# Mutating a nanobody against Stefin-2

Target, Stefin-2: MTEYTRKIKGGLSEARPATSEIQEIADKVRPLLEEKTNEKYEKFKAIEYKVQVVQGLNYFIKMNVGRGCYLHINVLSGISSENDLELTGYQTNKAKNDELTYF

Starting nanobody, numbered sequentially along the chain: EVQLVESGGGVVQPGGSLRLSCAASGFTSSYSLMSWVRQAPGKGPEWVSSIIVRINHPLYADSVKGRFTISRDNSKNTLYLQMNSLRPEDTALYYCAKEILGRKGGPDYSSQGTLVTVSS

Here is the predicted structure of the unmutated complex.
Amino acid sequence: MTEYTRKIKGGLSEARPATSEIQEIADKVRPLLEEKTNEKYEKFKAIEYKVQVVQGLNYFIKMNVGRGCYLHINVLSGISSENDLELTGYQTNKAKNDELTYF
Amino acid sequence: EVQLVESGGGVVQPGGSLRLSCAASGFTSSYSLMSWVRQAPGKGPEWVSSIIVRINHPLYADSVKGRFTISRDNSKNTLYLQMNSLRPEDTALYYCAKEILGRKGGPDYSSQGTLVTVSS
Repeated sequence: MTEYTRKIKGGLSEARPATSEIQEIADKVRPLLEEKTNEKYEKFKAIEYKVQVVQGLNYFIKMNVGRGCYLHINVLSGISSENDLELTGYQTNKAKNDELTYF
Repeated sequence: EVQLVESGGGVVQPGGSLRLSCAASGFTSSYSLMSWVRQAPGKGPEWVSSIIVRINHPLYADSVKGRFTISRDNSKNTLYLQMNSLRPEDTALYYCAKEILGRKGGPDYSSQGTLVTVSS
């Protein structure tokens, strides 16, 4: 059973519109992102995401941070315990139509 | 202990529809992958569809995209597979499975299966 369902692991999903669940994940890492970028974003809206099933869940999320500015964040979930979140990377100065990629 | 019980199988003509259900009992975790798997006579298991429970994210095998829809009712802890435009090659024993995600990995659970027969 597990062997067969493991076929979907390791692949990066197609992009999907962000949901309230994805926004919740983004919001949890927002303070750390703002610290690392030395920014205080007035808007922090998740637009779309891709997800990768690993030993946990690896998210790539496109964020609208206002004034026509976008960024991509990478969030790794559930490696140490259920609901643990780690901001593993980010890319600033992205455009609205820049494709989410593995990074 | 988690138990999975499926229902909704039966005999249907080509082009018809069926809806499978898989009720989970016992503890539940949003950090899981729930799946439908099918096994046709004389063939090995074939993954059909999954949902990443935490974010309600569906995944589909190419062979069923556009015809099948996986969904989940959080309040009833029940997984569904809406099967439309059924074809004879969809004939199989369908069962559901749950995998707990994480560094430890969780035990896998599966149901017994419900037979779906698509024939004239």

All structures and outcomes here are computational predictions, not measurements.

## Step 1: S30->K and Y31->N

With S30->K and Y31->N in CDR1, the nanobody is a comparable predicted binder, and the starting design remains the parent sequence. Its Y31 lies against target G56, L57, G78 and E82 and hydrogen-bonds to the backbone of L57 and S77. The smaller N31 touches only E82, while K30 finds no lasting partner. The contacts do not explain why these losses cost so little.

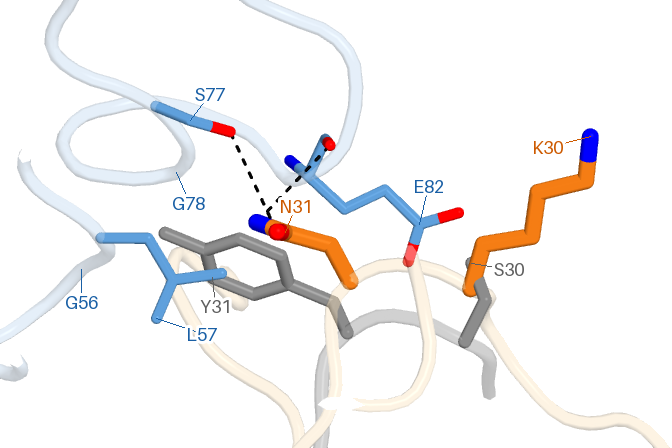
Y31->N and S30->K, with old side chains gray, new ones orange, and target G56, L57, S77, G78 and E82 blue. In every panel, a dashed line is a polar contact in that particular model; some don't hold up in repeat predictions, and the text doesn't count them.

## Step 2: S50->E and D108->A

Combining S50->E and D108->A gives a poorer predicted binder, so neither is kept. Alanine loses the hydrogen bond from binder D108 to target T2, and E50 brings an unpartnered charge to a position that grazed target I8. The nanobody shifts, losing some CDR1 contacts while its E99 gains a salt bridge to target R6. Either mutation could be responsible.

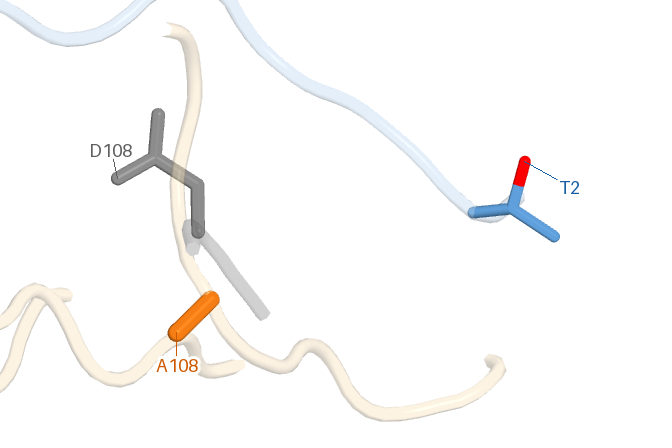
D108->A beside target T2.

## Step 3: K104->R

K104->R in CDR3 makes an equivalent predicted binder and is not retained. Both side chains are positive and neither engages the target consistently, which probably explains the tolerance.

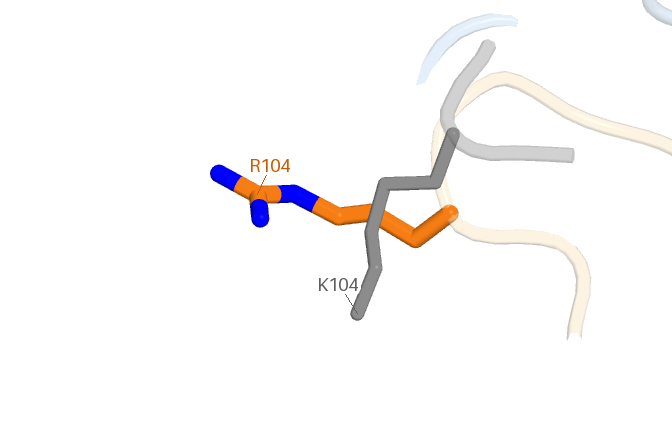
K104->R, with no target residue near enough to draw.

## Step 4: Y31->M and G102->R

The variant carrying Y31->M and G102->R is a better predicted binder and becomes the parent sequence. Flexible, nonpolar M31 still rests on target G56 and L57, though it gives up the tyrosine's hydrogen bonds. In CDR3, R102 preserves glycine's backbone hydrogen bond to target Q55, and elsewhere binder R54 gains contact with target I25. This step alone cannot divide the credit between the mutations.

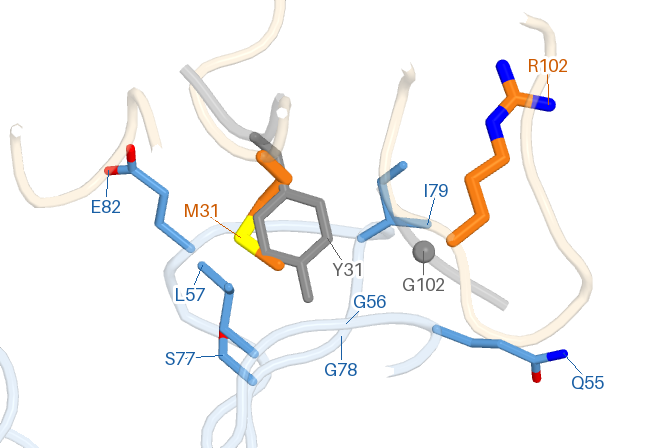
Y31->M and G102->R near target Q55, G56, L57, S77 and E82.

## Step 5: R54->H and K104->Y

R54->H with K104->Y yields a poorer predicted binder, and both are dropped. In CDR2, H54 hydrogen-bonds to target Y59 but loses arginine's salt bridge to E24 and contact with I25 on the target helix. Neighbouring binder I55 also separates from target I22 and Y49. Y104 only brushes target K9, although its share in the result is unresolved.

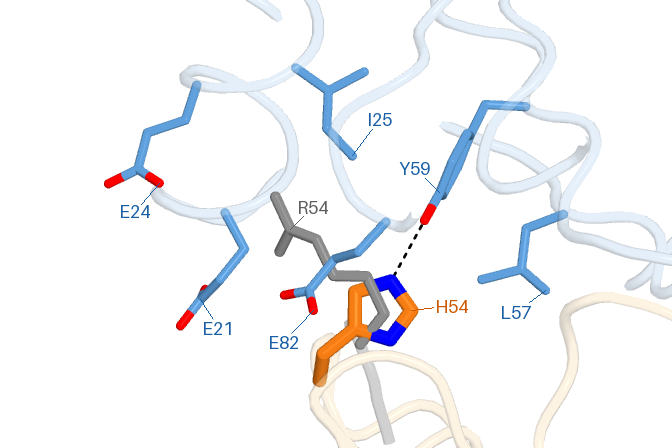
R54->H near target E24, I25, L57 and Y59.

## Step 6: R102->V

After R102->V, the nanobody is a poorer predicted binder, so R102 stays. Valine lies against target G56 and L57 and trades the backbone bond to Q55 for bonds to G56 and G78. The binding geometry changes: binder M31 loses target G56 and L57, and binder I52 loses target V53. The branched, nonpolar side chain may compete for the surface that methionine occupies.

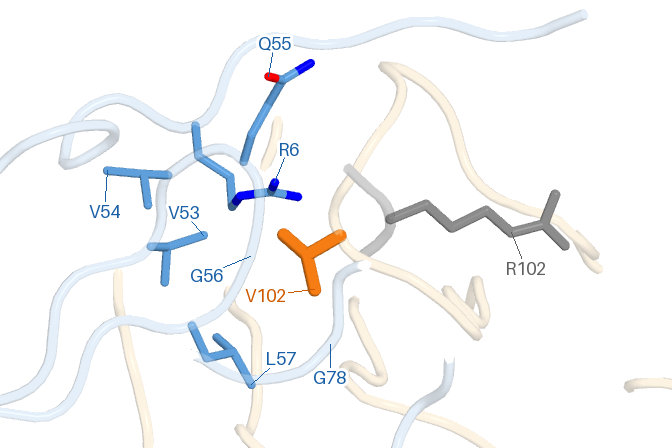
R102->V near target V53, Q55, G56, L57 and G78.

## Step 7: R54->K

R54->K produces a similar predicted binder, leaving the parent sequence unchanged. Lysine keeps contact with target L57 but neither pairs with E24 nor reaches I25. It also avoids arginine's close approach to the positive target K28, so reduced repulsion may offset the lost salt bridge.

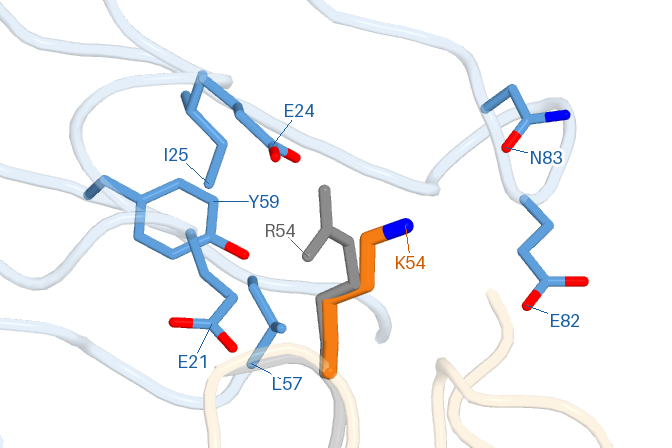
R54->K near target E24, I25 and L57.

## Step 8: R102->S

The R102->S variant is about as good a predicted binder as the parent sequence and is not adopted. Serine loses the backbone bond to target Q55, while binder R103 gains one to target G78. In the framework, contact with target Y4 passes from binder V37 to P45. These exchanges appear to balance.

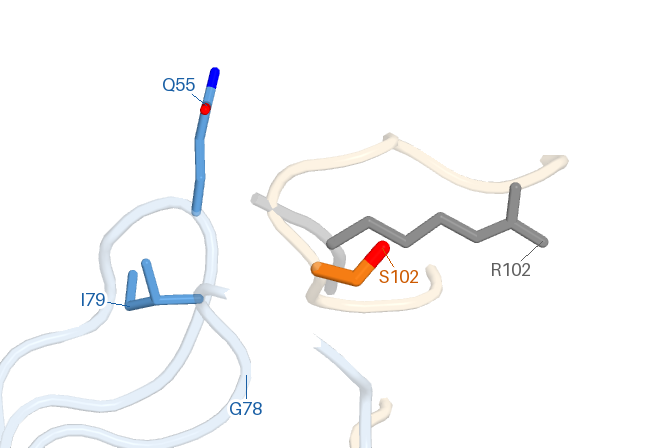
R102->S near target Q55, G78 and I79.

## Step 9: I52->V and R54->G

Together, I52->V and R54->G make a far poorer predicted binder and are discarded. Binder I52 spans a hydrophobic patch formed by V51, V53 and L57 on the target strands, whereas the shorter valine reaches only L57. Glycine removes the contacts with target E24 and I25, and binder I55 loses target I22. Both thinner packing and a more flexible CDR2 could contribute.

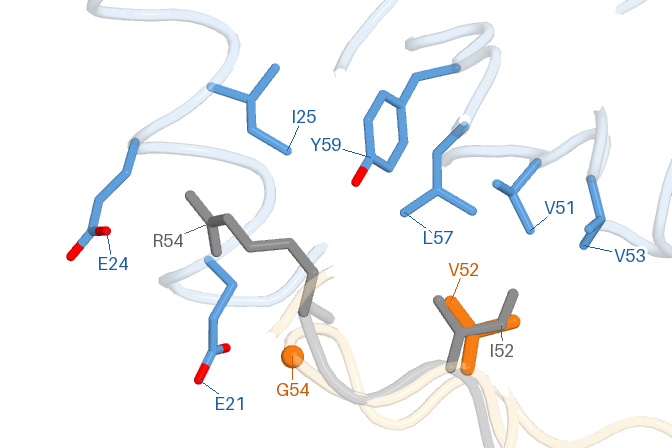
I52->V and R54->G near target E24, I25, V51, V53 and L57.

## Step 10: L101->Y

L101->Y in CDR3 results in a poorer predicted binder, so leucine stays. Leucine sits on target V53 and L57, while tyrosine covers G56 and L57. Binder M31 loses those same two residues, and binder R54 loses its salt bridge to target E24. As with V102, the new side chain may crowd out methionine.

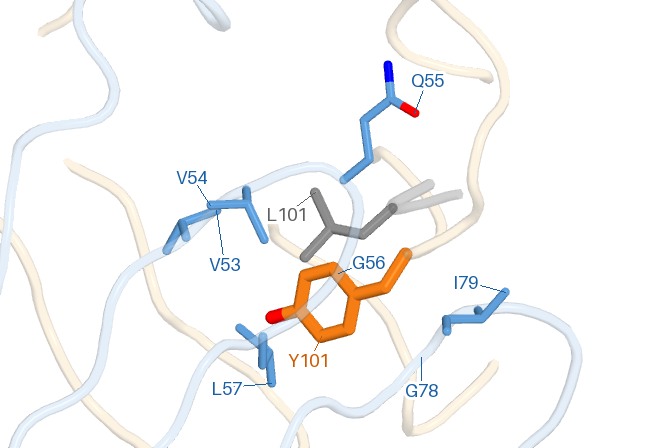
L101->Y near target V53, G56 and L57.

## Step 11: I52->W

With I52->W, the design is a much poorer predicted binder and is set aside. Isoleucine fits against target V51, V53 and L57, but the tryptophan variant cannot be placed reliably on the target, so its contacts are unknown. The indole ring is plausibly too bulky for this site.

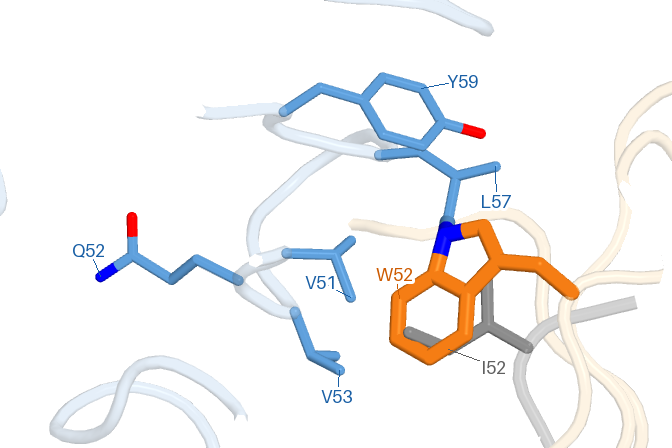
I52->W near target V51, V53 and L57.

## Step 12: H57->L and R103->Q

H57->L plus R103->Q gives a comparable predicted binder, and the parent sequence stands. Leucine retains contact with target R16 but loses V51 and histidine's hydrogen bond to target Y49. Q103 keeps a backbone bond to target Q55 and adds contact with I79, while binder A97 meets target Y4. These gains may compensate for the losses around CDR2.

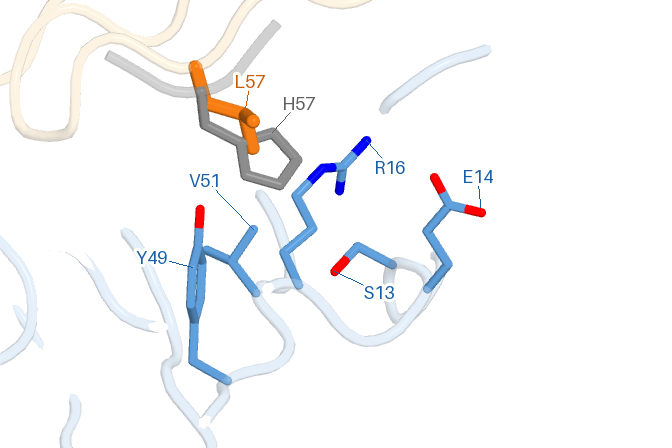
H57->L near target R16, Y49 and V51.

## Step 13: R102->G

The reversion R102->G makes a better predicted binder and is carried forward. Glycine keeps the backbone bond to target Q55, binder R103 gains one to target G78, and binder P45 reaches target Y4. Serine makes the same two gains without benefit, so glycine's advantage may lie in letting the loop hold Q55 from this position too.

The parent sequence now differs from the start only by Y31->M, which isolates that mutation as favorable in the predictions.

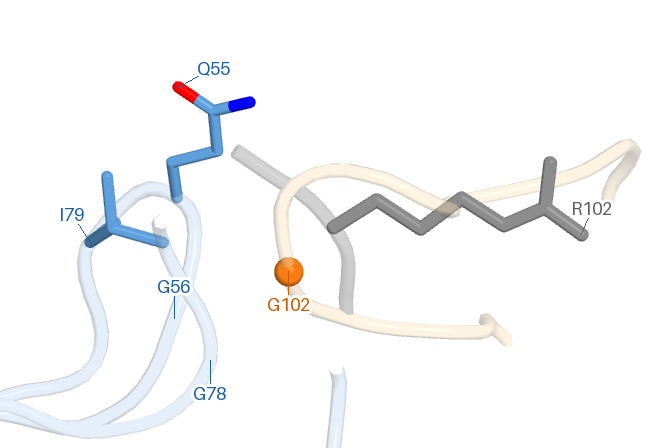
R102->G near target Q55, G56, G78 and I79.

## Step 14: L33->W

L33->W turns the nanobody into a far poorer predicted binder and is rejected. Like leucine, tryptophan touches T5 and I8 near the target's N-terminus, and it also extends to V53. However, binder I52 loses target V51 and V53, and binder W47 loses target I8. The large ring seems to gain its contact by displacing its neighbours.

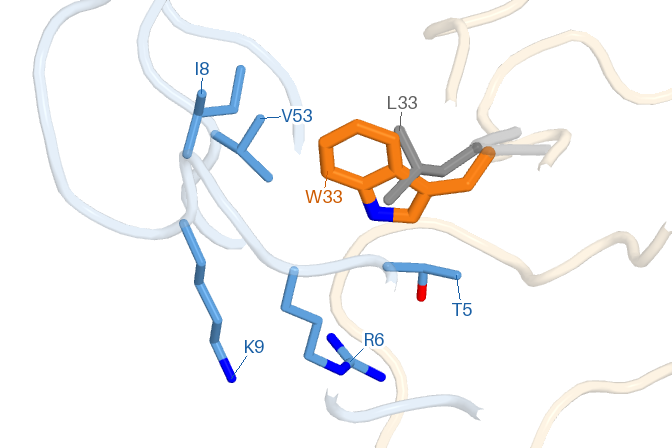
L33->W near target T5, I8 and V53.

## Step 15: P58->D

The P58->D variant is a better predicted binder and takes over as the parent sequence. Proline, at the end of CDR2, simply leans on target R16. Aspartate forms a salt bridge with that arginine and hydrogen-bonds to it through the backbone, and binder H57 adds another hydrogen bond to it. This polar pairing probably accounts for the gain.

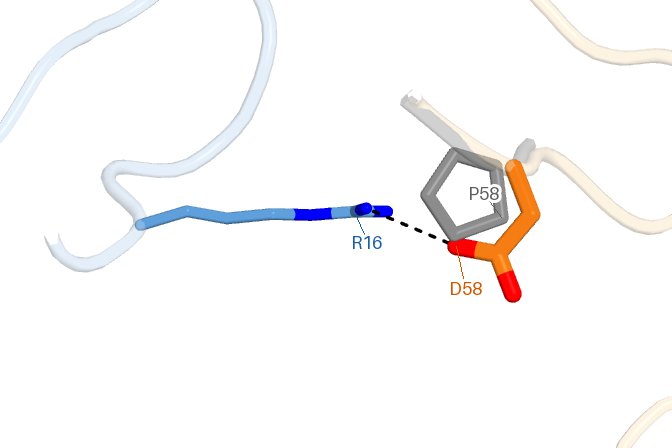
P58->D beside target R16.

## Step 16: S30->K

On its own, S30->K leaves an essentially unchanged predicted binder and is not taken up. Serine only skims target N83 and lysine has no stable partner, consistent with a position at the edge of the interface.

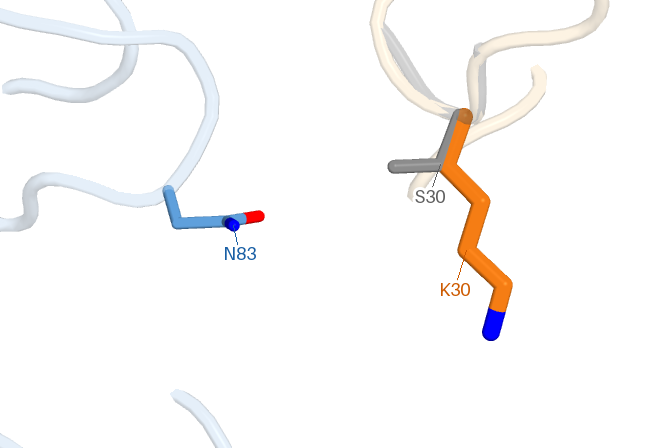
S30->K beside target N83.

## Step 17: I55->M and G102->L

Pairing I55->M with G102->L creates a much poorer predicted binder, so both are dropped. Binder I55 nestles between E21 and I22 on the target helix and Y49, V51 and Y59 on its strands; methionine keeps all but V51. L102 loses glycine's backbone bonds to target Q55. The nanobody repositions, pulling its M31 off target L57 and S77 and its L33 off target I8. The V102 result makes leucine a suspect, but neither mutation is tested alone.

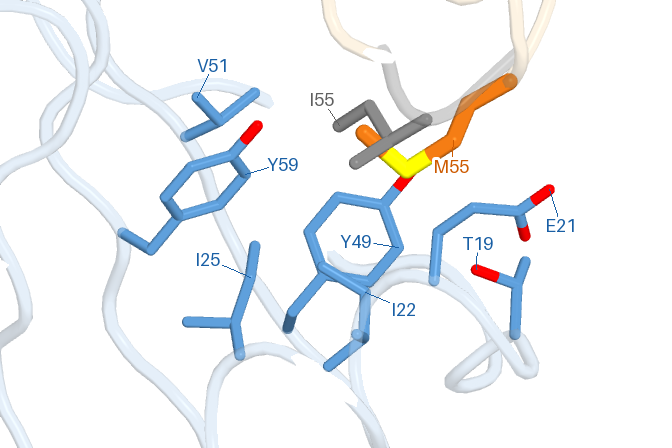
I55->M among target E21, I22, Y49, V51 and Y59.

## Step 18: L101->V and D108->S

With L101->V and D108->S, the nanobody is a poorer predicted binder, and the parent sequence is retained. Valine still covers target V53 and L57 and adds a backbone bond to G56, but binder G102 loses its bond to the backbone of target Q55. S108 lets go of target T2. Step 2 also loses that contact, though both steps include a second mutation.

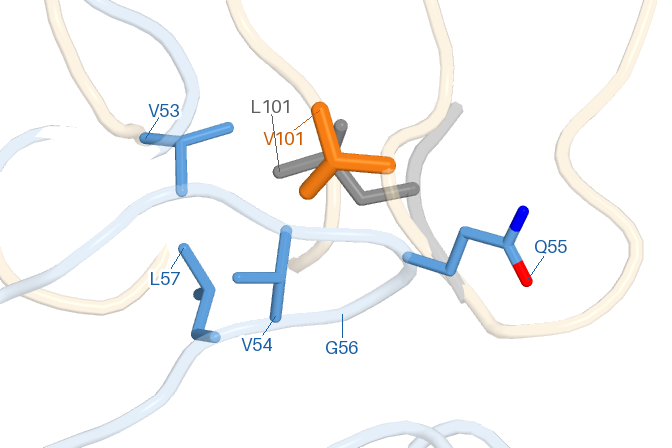
L101->V near target V53, Q55, G56 and L57.

## Step 19: R54->A

R54->A gives a similar predicted binder, so R54 remains. Alanine forfeits the salt bridge to target E24 and the contact with I25, but also removes a positive charge near target K28. Arginine therefore looks dispensable. The declines in steps 5 and 9 more likely reflect the accompanying mutations, or effects specific to histidine and glycine.

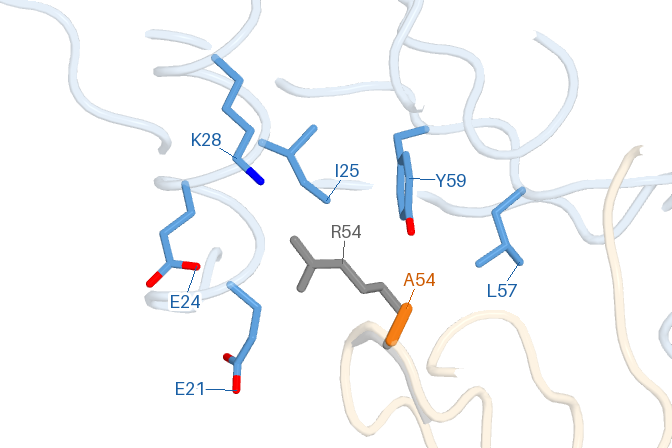
R54->A near target E24, I25 and K28.

## The final design and what Stefin-2 wants

The best design carries Y31->M and P58->D and is a far better predicted binder than the start, with a confidently modelled interface.

Final nanobody: EVQLVESGGGVVQPGGSLRLSCAASGFTSSMSLMSWVRQAPGKGPEWVSSIIVRINHDLYADSVKGRFTISRDNSKNTLYLQMNSLRPEDTALYYCAKEILGRKGGPDYSSQGTLVTVSS

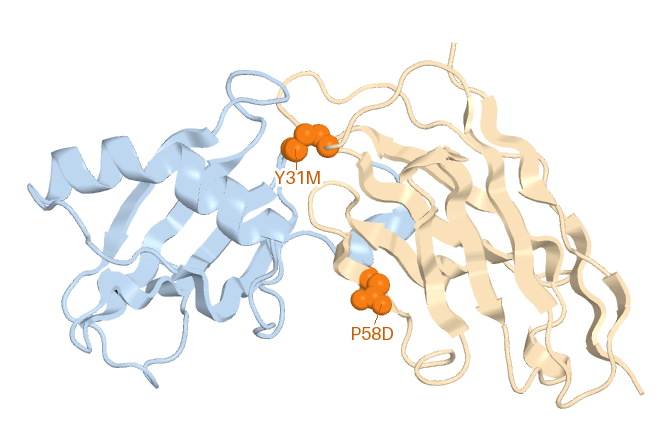
The final complex, with Stefin-2 pale blue, the nanobody pale orange, and the side chains from Y31->M and P58->D as orange spheres.

The predictions favor medium-sized nonpolar side chains over the target's strands. Binder I52 and L101 cover the patch around target V53 and L57, with binder M31 beside them and I55 reaching toward the helix. Binder L33, V37 and W47 cover target Y4, T5 and I8.

Around this core, the predictions favor aspartate at binder position 58 to pair with target R16, and glycine at binder position 102, where CDR3 bonds to target Q55 and G78 through its backbone. Keeping binder D108 against target T2 looks prudent, though its contribution is not isolated. Binder position 30 tolerates lysine, 104 tolerates arginine, and 54 accepts lysine or alanine.

The mutations to avoid in these models are tryptophan at binder positions 33 or 52, tyrosine at 101 and valine at 102. Shortening I52 is also suspect. On this surface, a new contact tends to lower predicted binding when it comes at the expense of the neighbouring hydrophobic packing.